Designing a minibinder for a ProQ/FinO domain protein

The starting design is a helical, 86-residue minibinder that rests its third and fourth helices against a ProQ/FinO domain-containing protein from the Sinorhizobium/Ensifer group.

Starting design: SRERIRRIFEEILELYLETGDLEKVLSFIEAAAERLAGEDKNVSELLLDLKNSLKSFLAENGSISKEQMRGRVDYYYDFYRIMFAR

Target: MGQKPATTKFSRKNSSPVLAREREVAKTEAINTLLTRSIAILPAKLGDPIRPFALGLWNDIRPLLKPEISVTALRKAMATYVHSRSYQIAVARPGSFRHDINGEPVEPVSDADRLDALKKHESFKEGDGLSRPEPAAPAPLSKTEAIRLSLLRRKETRR

This is the structural model for those sequences.
């Protein structure tokens, strides 16, 4: 009896928390190694939730940057994380919240921002290539490769 | 303000779409970064990152298509929205 309920154009079944996999944990480590301490908003282990950032969270993170690390390195590591598919899905999910640096919820993600993140997620599926971030390096960072790349253009201040 | 910053990123893209002249785009970015250096250091530095990213891309690839320019401008504007804008 009855017709199917009207389906939304957006997936309401994506309301489950987005959980970190190996690649999100690796991106977390790439950020935390630049900081004087790890920050709780980032997923530290497999299965930790991906938490959207509070607006302007940079002002809380930037002061934690190790003095020997360039601000550009921090911006690139943060950009790689926030442009990831998993982060965008976490922002887009219904009922998503923004969190402070301690991982505590502070406000809902706006409908406009959820829609924006959903559009980026759909763009990844279409494979247009333009939504991909500038790669940090052609290959995963190994200790040897990281050292070699760092030395090609600048003095190595610490290993 | 958020609206002023959005228009800067829009103008960067529009300038390239209209002229195809990367040097004009780099000069515009540099001037915008300088104006903002005393008002919003974070955005000023982000704009310089965009400038350097475009220079590196050109050096590696020989050219920047209009689609590639849009993608890079959008990448840096989205970082601003997520990390800096309130």
């Amino acid at each position: 009896m009855g017709q199917k309920p009207a389906t939304t154009k957006f997936s309401r079944k994506n309301s489950s928390p987005v959980l970190a996999r190996e690649r999100e944990v690796a991106k977390t480590e790439a950020i935390n190694t630049l900081l004087t301490r790890s920050i709780a908003i980032l997923p530290a282990k497999l299965g930790d939730p991906i938490r959207p950032f509070a607006l302007g969270l940079w002002n809380d993170i930037r002061p934690l940057l190790k003095p020997e690390i360039s601000v550009t390195a921090l911006r690139k590591a943060m950009a790689t994380y926030v442009h990831s598919r998993s982060y965008q899905i976490a922002v887009a999910r219904p009922g998503s919240f923004r969190h402070d640096i301690n991982g505590e919820p502070v406000e809902p993600v706006s409908d406009a921002d959820r829609l924006d993140a959903l559009k980026k997620h759909e763009s990844f599926k279409e494979g247009d290539g333009l939504s991909r971030p500038e790669p940090a390096a052609p290959a995963p960072l190994s200790k040897t490769e990281a050292i070699r790349l760092s030395l090609l253009r600048r003095k190595e201040t610490r290993r | 303000s958020r609206e002023r910053i959005r228009r800067i990123f829009e103008e960067i893209l529009e300038l390239y779409l209209e002229t195809g002249d990367l040097e004009k785009v780099l000069s515009f970015i540099e001037a915008a970064a300088e104006r903002l250096a005393g008002e919003d250091k974070n955005v000023s530095e982000l704009l310089l990152d965009l400038k350097n990213s475009l220079k590196s891309f050109l050096a590696e690839n020989g050219s920047i298509s209009k689609e590639q320019m849009r993608g890079r401008v959008d990448y840096y504007y989205d970082f601003y929205r997520i990390m800096f804008a309130r």

On helix 4, binder F79, I82, M83 and F84 cover a hydrophobic patch that includes target F53, W58, M78 and V82. Binder Y75 lies against target A79, H83 and P133, while binder D78 and R81 form salt bridges nearby. On helix 3, binder N42 hydrogen-bonds to target W58, and binder E45 and D49 pair with target R75.

All structures and outcomes here are computed, and none is confirmed by experiment. Substitutions are always in the binder and are made on the parent sequence, the best design so far.

Problem: Is the Y76Q, A85S, R86Y design predicted to bind the target worse?

Solution: Yes, far worse. Binder Y86 settles against target G56, but S85 lacks alanine's backbone hydrogen bond to that glycine, and binder N42 and M83 lose their hydrogen bonds to target W58. Position 76 makes no lasting contact either way. The lost bonds may explain the drop, though no single substitution can be blamed.

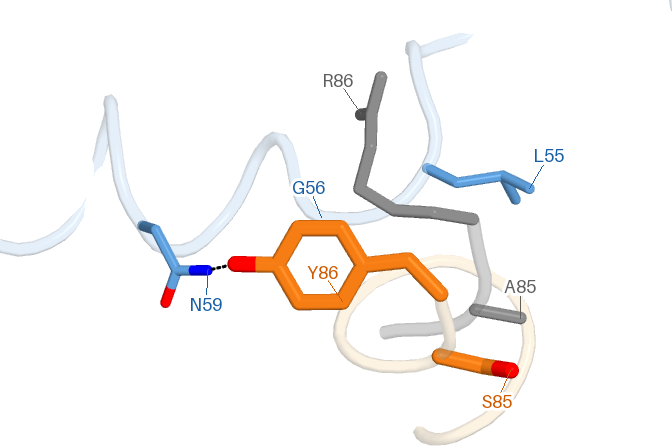
R86Y and A85S near target L55, G56 and N59, with old side chains gray, new ones orange and target residues blue. Each close-up shows one of several predicted models, with close polar atoms joined by dashes; the text goes by what most predictions agree on, which may be fewer bonds.

Problem: Is predicted binding better after I82V, or not?

Solution: Not better; it is about unchanged, and the parent sequence stays. The smaller helix 4 residue trades contact with target V82 for packing against target F53 and a backbone hydrogen bond to target G56, apparently an even exchange.

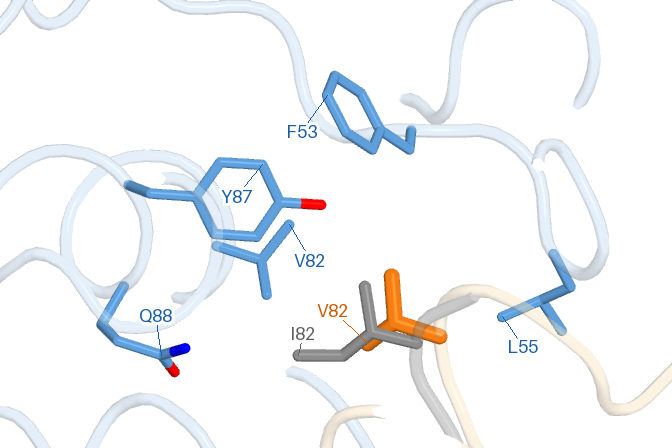
I82V among target F53, V82 and Y87.

Problem: Do E45D, Y75E and I82V push the expected affinity up or down?

Solution: Down, a long way. The shorter D45 loses the salt bridge to target R75, and E75 retains only the packing against target H83. The binder shifts, leaving its new valine only grazing the target. Since I82V is tolerated alone, the other two are likelier causes.

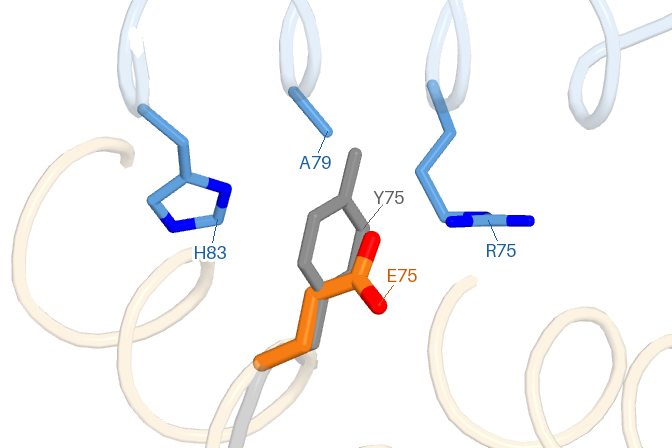
Y75E near target R75, A79 and H83, with the old binder laid onto the new pose.

Problem: Do Y75K, R81Q and A85Y make this a weaker binder in the prediction?

Solution: Yes, much weaker. K75 holds none of the tyrosine's contacts, neutral Q81 gives up the salt bridges to target D113 and D116, and Y85 loses the backbone bond to target G56. The binder also moves, and these losses cannot be weighed separately.

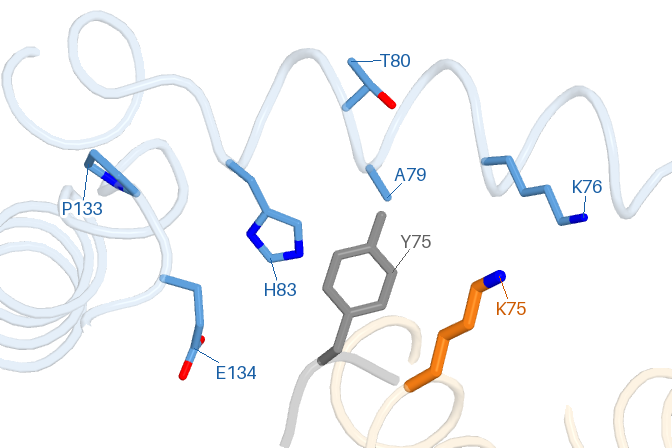
Y75K beside target A79, H83 and P133.

Problem: Would the N42L design be a stronger or a weaker candidate for binding?

Solution: Far weaker, the prediction suggests. Leucine on helix 3 still touches target W58, but its side chain cannot make asparagine's hydrogen bond, and the pose changes. That bond plausibly helps position the binder.

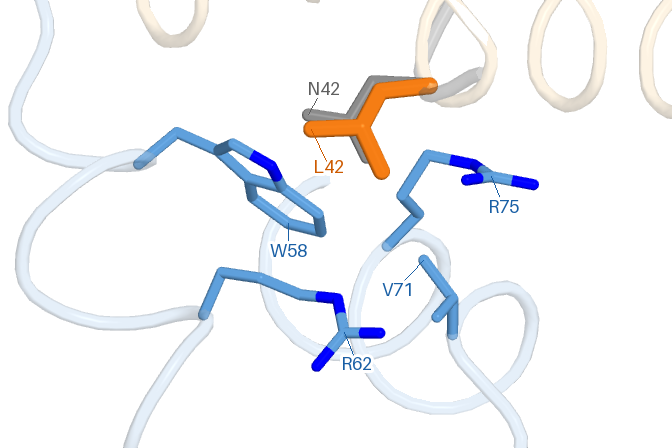
N42L near target W58 and R62, with the old binder overlaid on the new pose.

Problem: For modelled binding, is M83F an improvement or a regression over the parent sequence?

Solution: A large regression. The ring still reaches target F53, W58 and M78 and adds target V82, but the binder shifts and the backbone bonds to target L57 and W58 disappear. Flexible methionine may fit this patch better than a rigid ring.

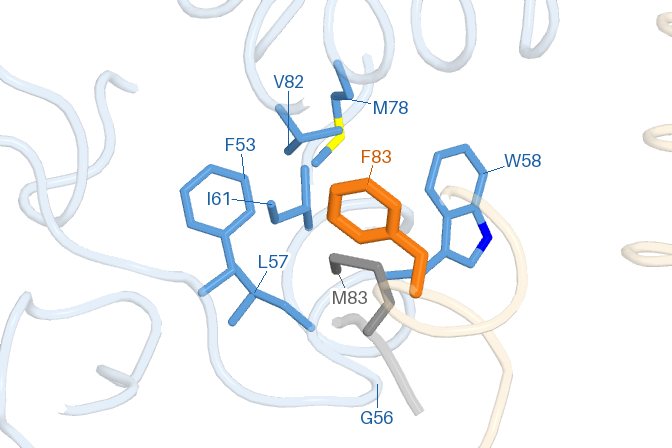
M83F among target F53, L57, W58 and M78.

Problem: Is the N42K, Y75F, I82L design expected to bind worse?

Solution: Yes, much worse. The substitutions alter residues that contact target W58, H83 and V82, respectively. The binder can no longer be placed reliably, so there are no new contacts to interpret.

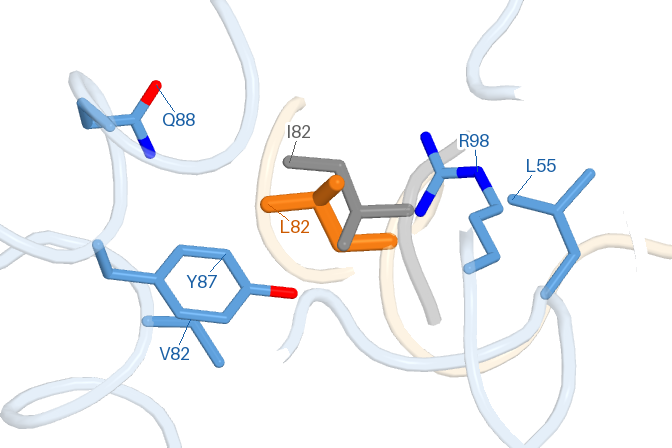
I82L near target L55, V82 and Y87.

Problem: Is computed binding better after K55L, S56D and E60A, or not?

Solution: Better, yes, and this becomes the parent sequence. None of these helix 3 positions has a stable contact beforehand. In the adjusted pose, binder L55 nestles against target L149, L152 and R153, binder D56 pairs with target R153, and A60 skims a target loop. Matching this target helix in both hydrophobicity and charge probably helps, though the credit belongs to the set.

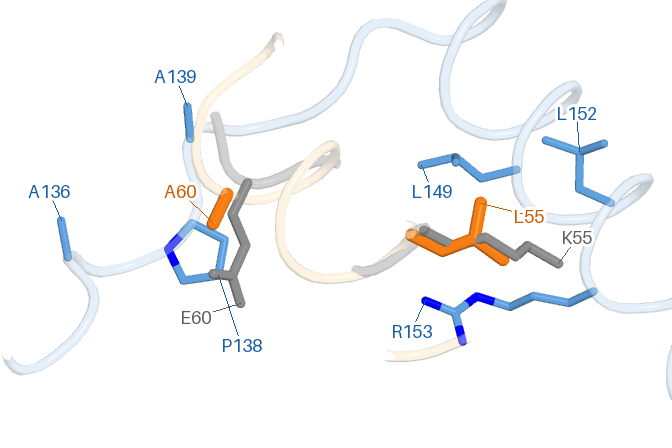
K55L and E60A near target P138, L149, L152 and R153, with the old binder laid onto the new pose.

Problem: Do L55F, A60K and Y75W move the predicted affinity up or down?

Solution: Sharply down. As the binder shifts, F55 loses leucine's contact with target L149, and K60 only brushes target A136. W75 keeps the contacts with target A79 and H83 and adds target P135. The larger side chains may fit less well, but the contacts hardly explain so large a drop.

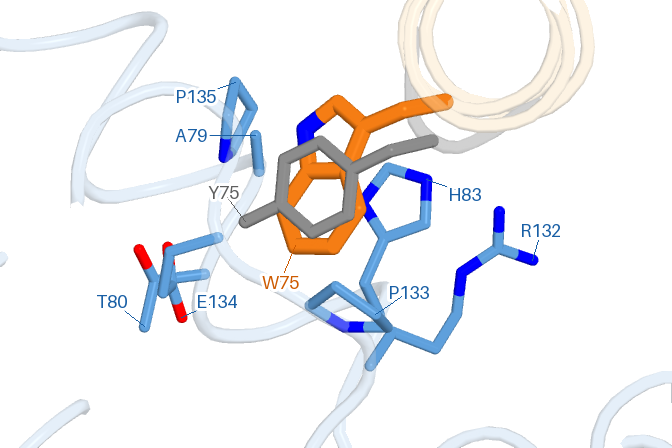
Y75W beside target A79, H83 and P135.

Problem: Do E67L, Y75W and D78P weaken the modelled binding?

Solution: Yes, greatly. Position 67 stays out of contact and W75 keeps the tyrosine's partners, but P78 loses the packing against target H83 and the salt bridge to target K120. Binder N42 and F79 also let go of target W58. Proline may distort helix 4, although it is not tested alone.

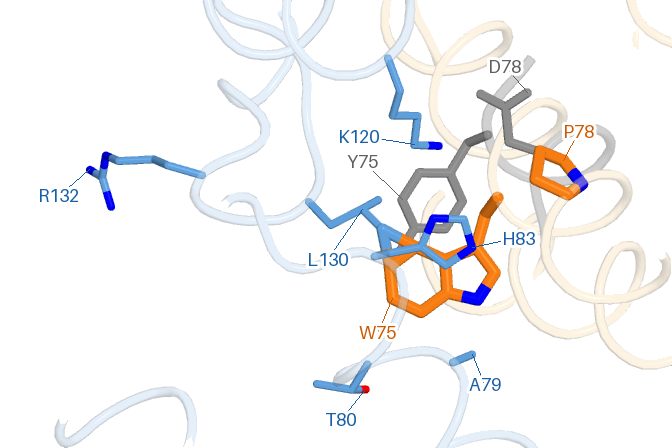
Y75W and D78P near target A79, H83 and K120.

Problem: Would the L55K, M83F, F84M design be a stronger or a weaker candidate?

Solution: Much weaker, by prediction. K55 gives up the packing against target L149, L152 and R153, and binder E45 leaves target R75 for target R62. F83 stays in the hydrophobic patch, with backbone bonds this time, and M84 still touches target W58. Both the lost leucine and M83F, unfavorable alone, are plausible causes.

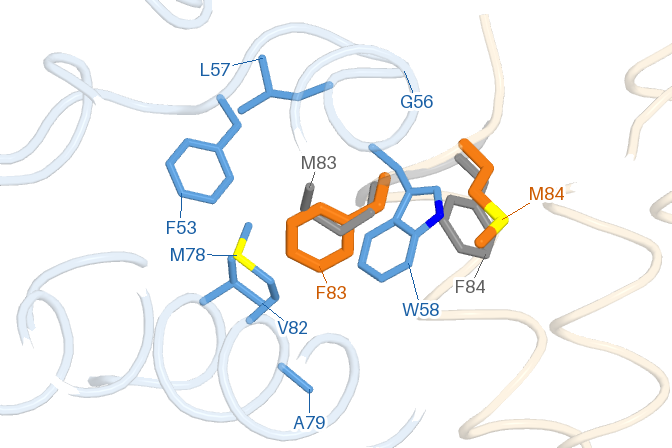
M83F and F84M among target F53, W58 and M78.

Problem: In terms of computed binding, is E34Q an improvement or a regression?

Solution: Neither; it performs on par and is not kept. This helix 2 position has no lasting target contact with or without its charge.

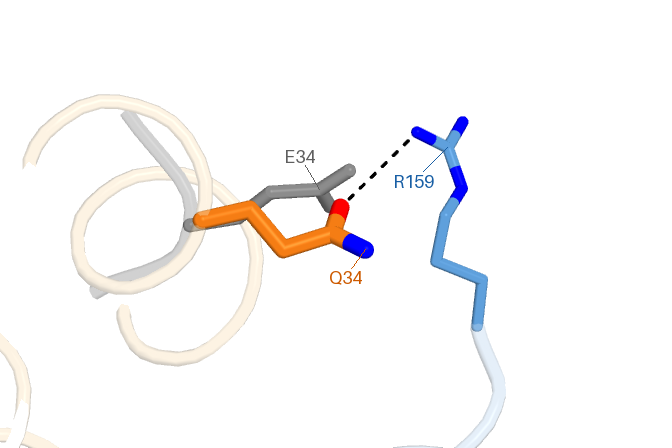
E34Q with target R159.

Problem: Is the R72H design predicted to bind worse?

Solution: No, better, and it becomes the parent sequence. Arginine on helix 4 only grazes target R132, whereas histidine rests against target P133. A ring suits proline's surface, and removing a positive charge near a target arginine may also help.

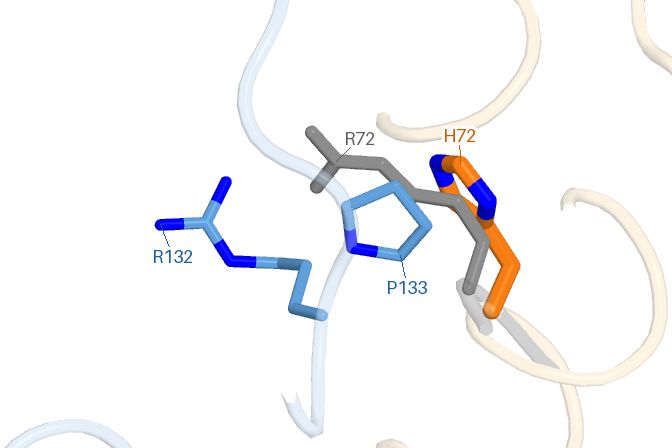
R72H beside target R132 and P133.

Problem: Is expected binding better after E23W, L26F and G71T, or not?

Solution: It is worse. On helix 2, W23 loses the salt bridge to target R148, and F26 loses a faint contact with target L152. T71 gains packing against target P135, but binder H72 leaves target P133. The losses seem to outweigh the gain.

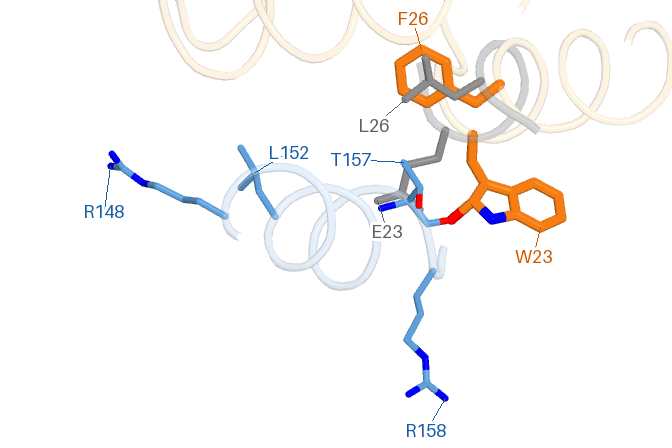
E23W and L26F near target R148 and L152.

Problem: Do S27D, Y76D and F84M push the modelled affinity up or down?

Solution: Neither direction, it seems, so the parent sequence stays. D27 and D76 gain salt bridges to target K155 and R132, respectively, and M84 remains against target W58. However, binder E23 loses its bridge to target R148, which may offset the additions.

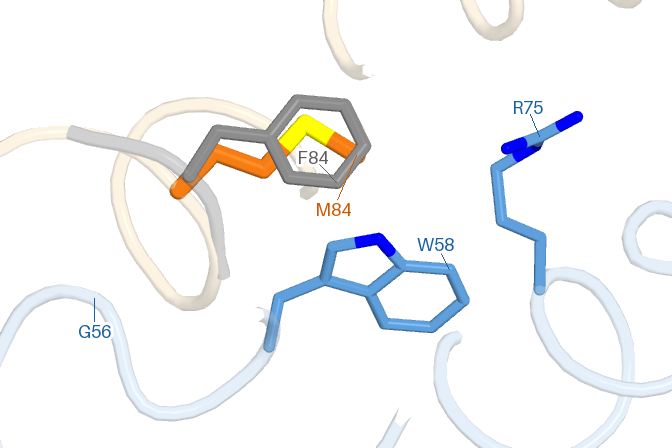
F84M near target G56, W58 and R75.

The best design overall carries K55L, S56D, E60A and R72H. It is predicted to bind better than the start, with a confidently modelled interface.

Final design: SRERIRRIFEEILELYLETGDLEKVLSFIEAAAERLAGEDKNVSELLLDLKNSLLDFLAANGSISKEQMRGHVDYYYDFYRIMFAR

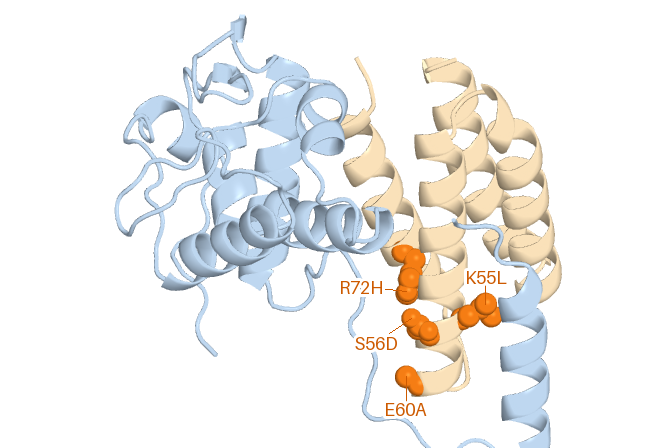
The final complex, with the target pale blue, the binder pale orange and side chains that differ from the start as orange spheres.

The predictions favor a hydrophobic core of binder F79, I82, M83 and F84 over the patch around target W58, with methionine rather than phenylalanine at 83 and a hydrogen-bonding asparagine at 42. Valine at 82 is tolerated, as is methionine at 84 in one combination. Around this core, the best design keeps acids at 23, 45, 49 and 78 opposite basic target residues, and arginine at 81 opposite target D113 and D116. The predictions also favor binder L55, D56 and A60 together, the first two meeting the target helix around R153, and binder H72 against target P133.

They argue against leucine at 42 and phenylalanine at 83 and, from combined substitutions only, against proline at 78 or replacing binder L55, Y75 or A85. Extra contacts offer no dependable gain when they displace existing ones.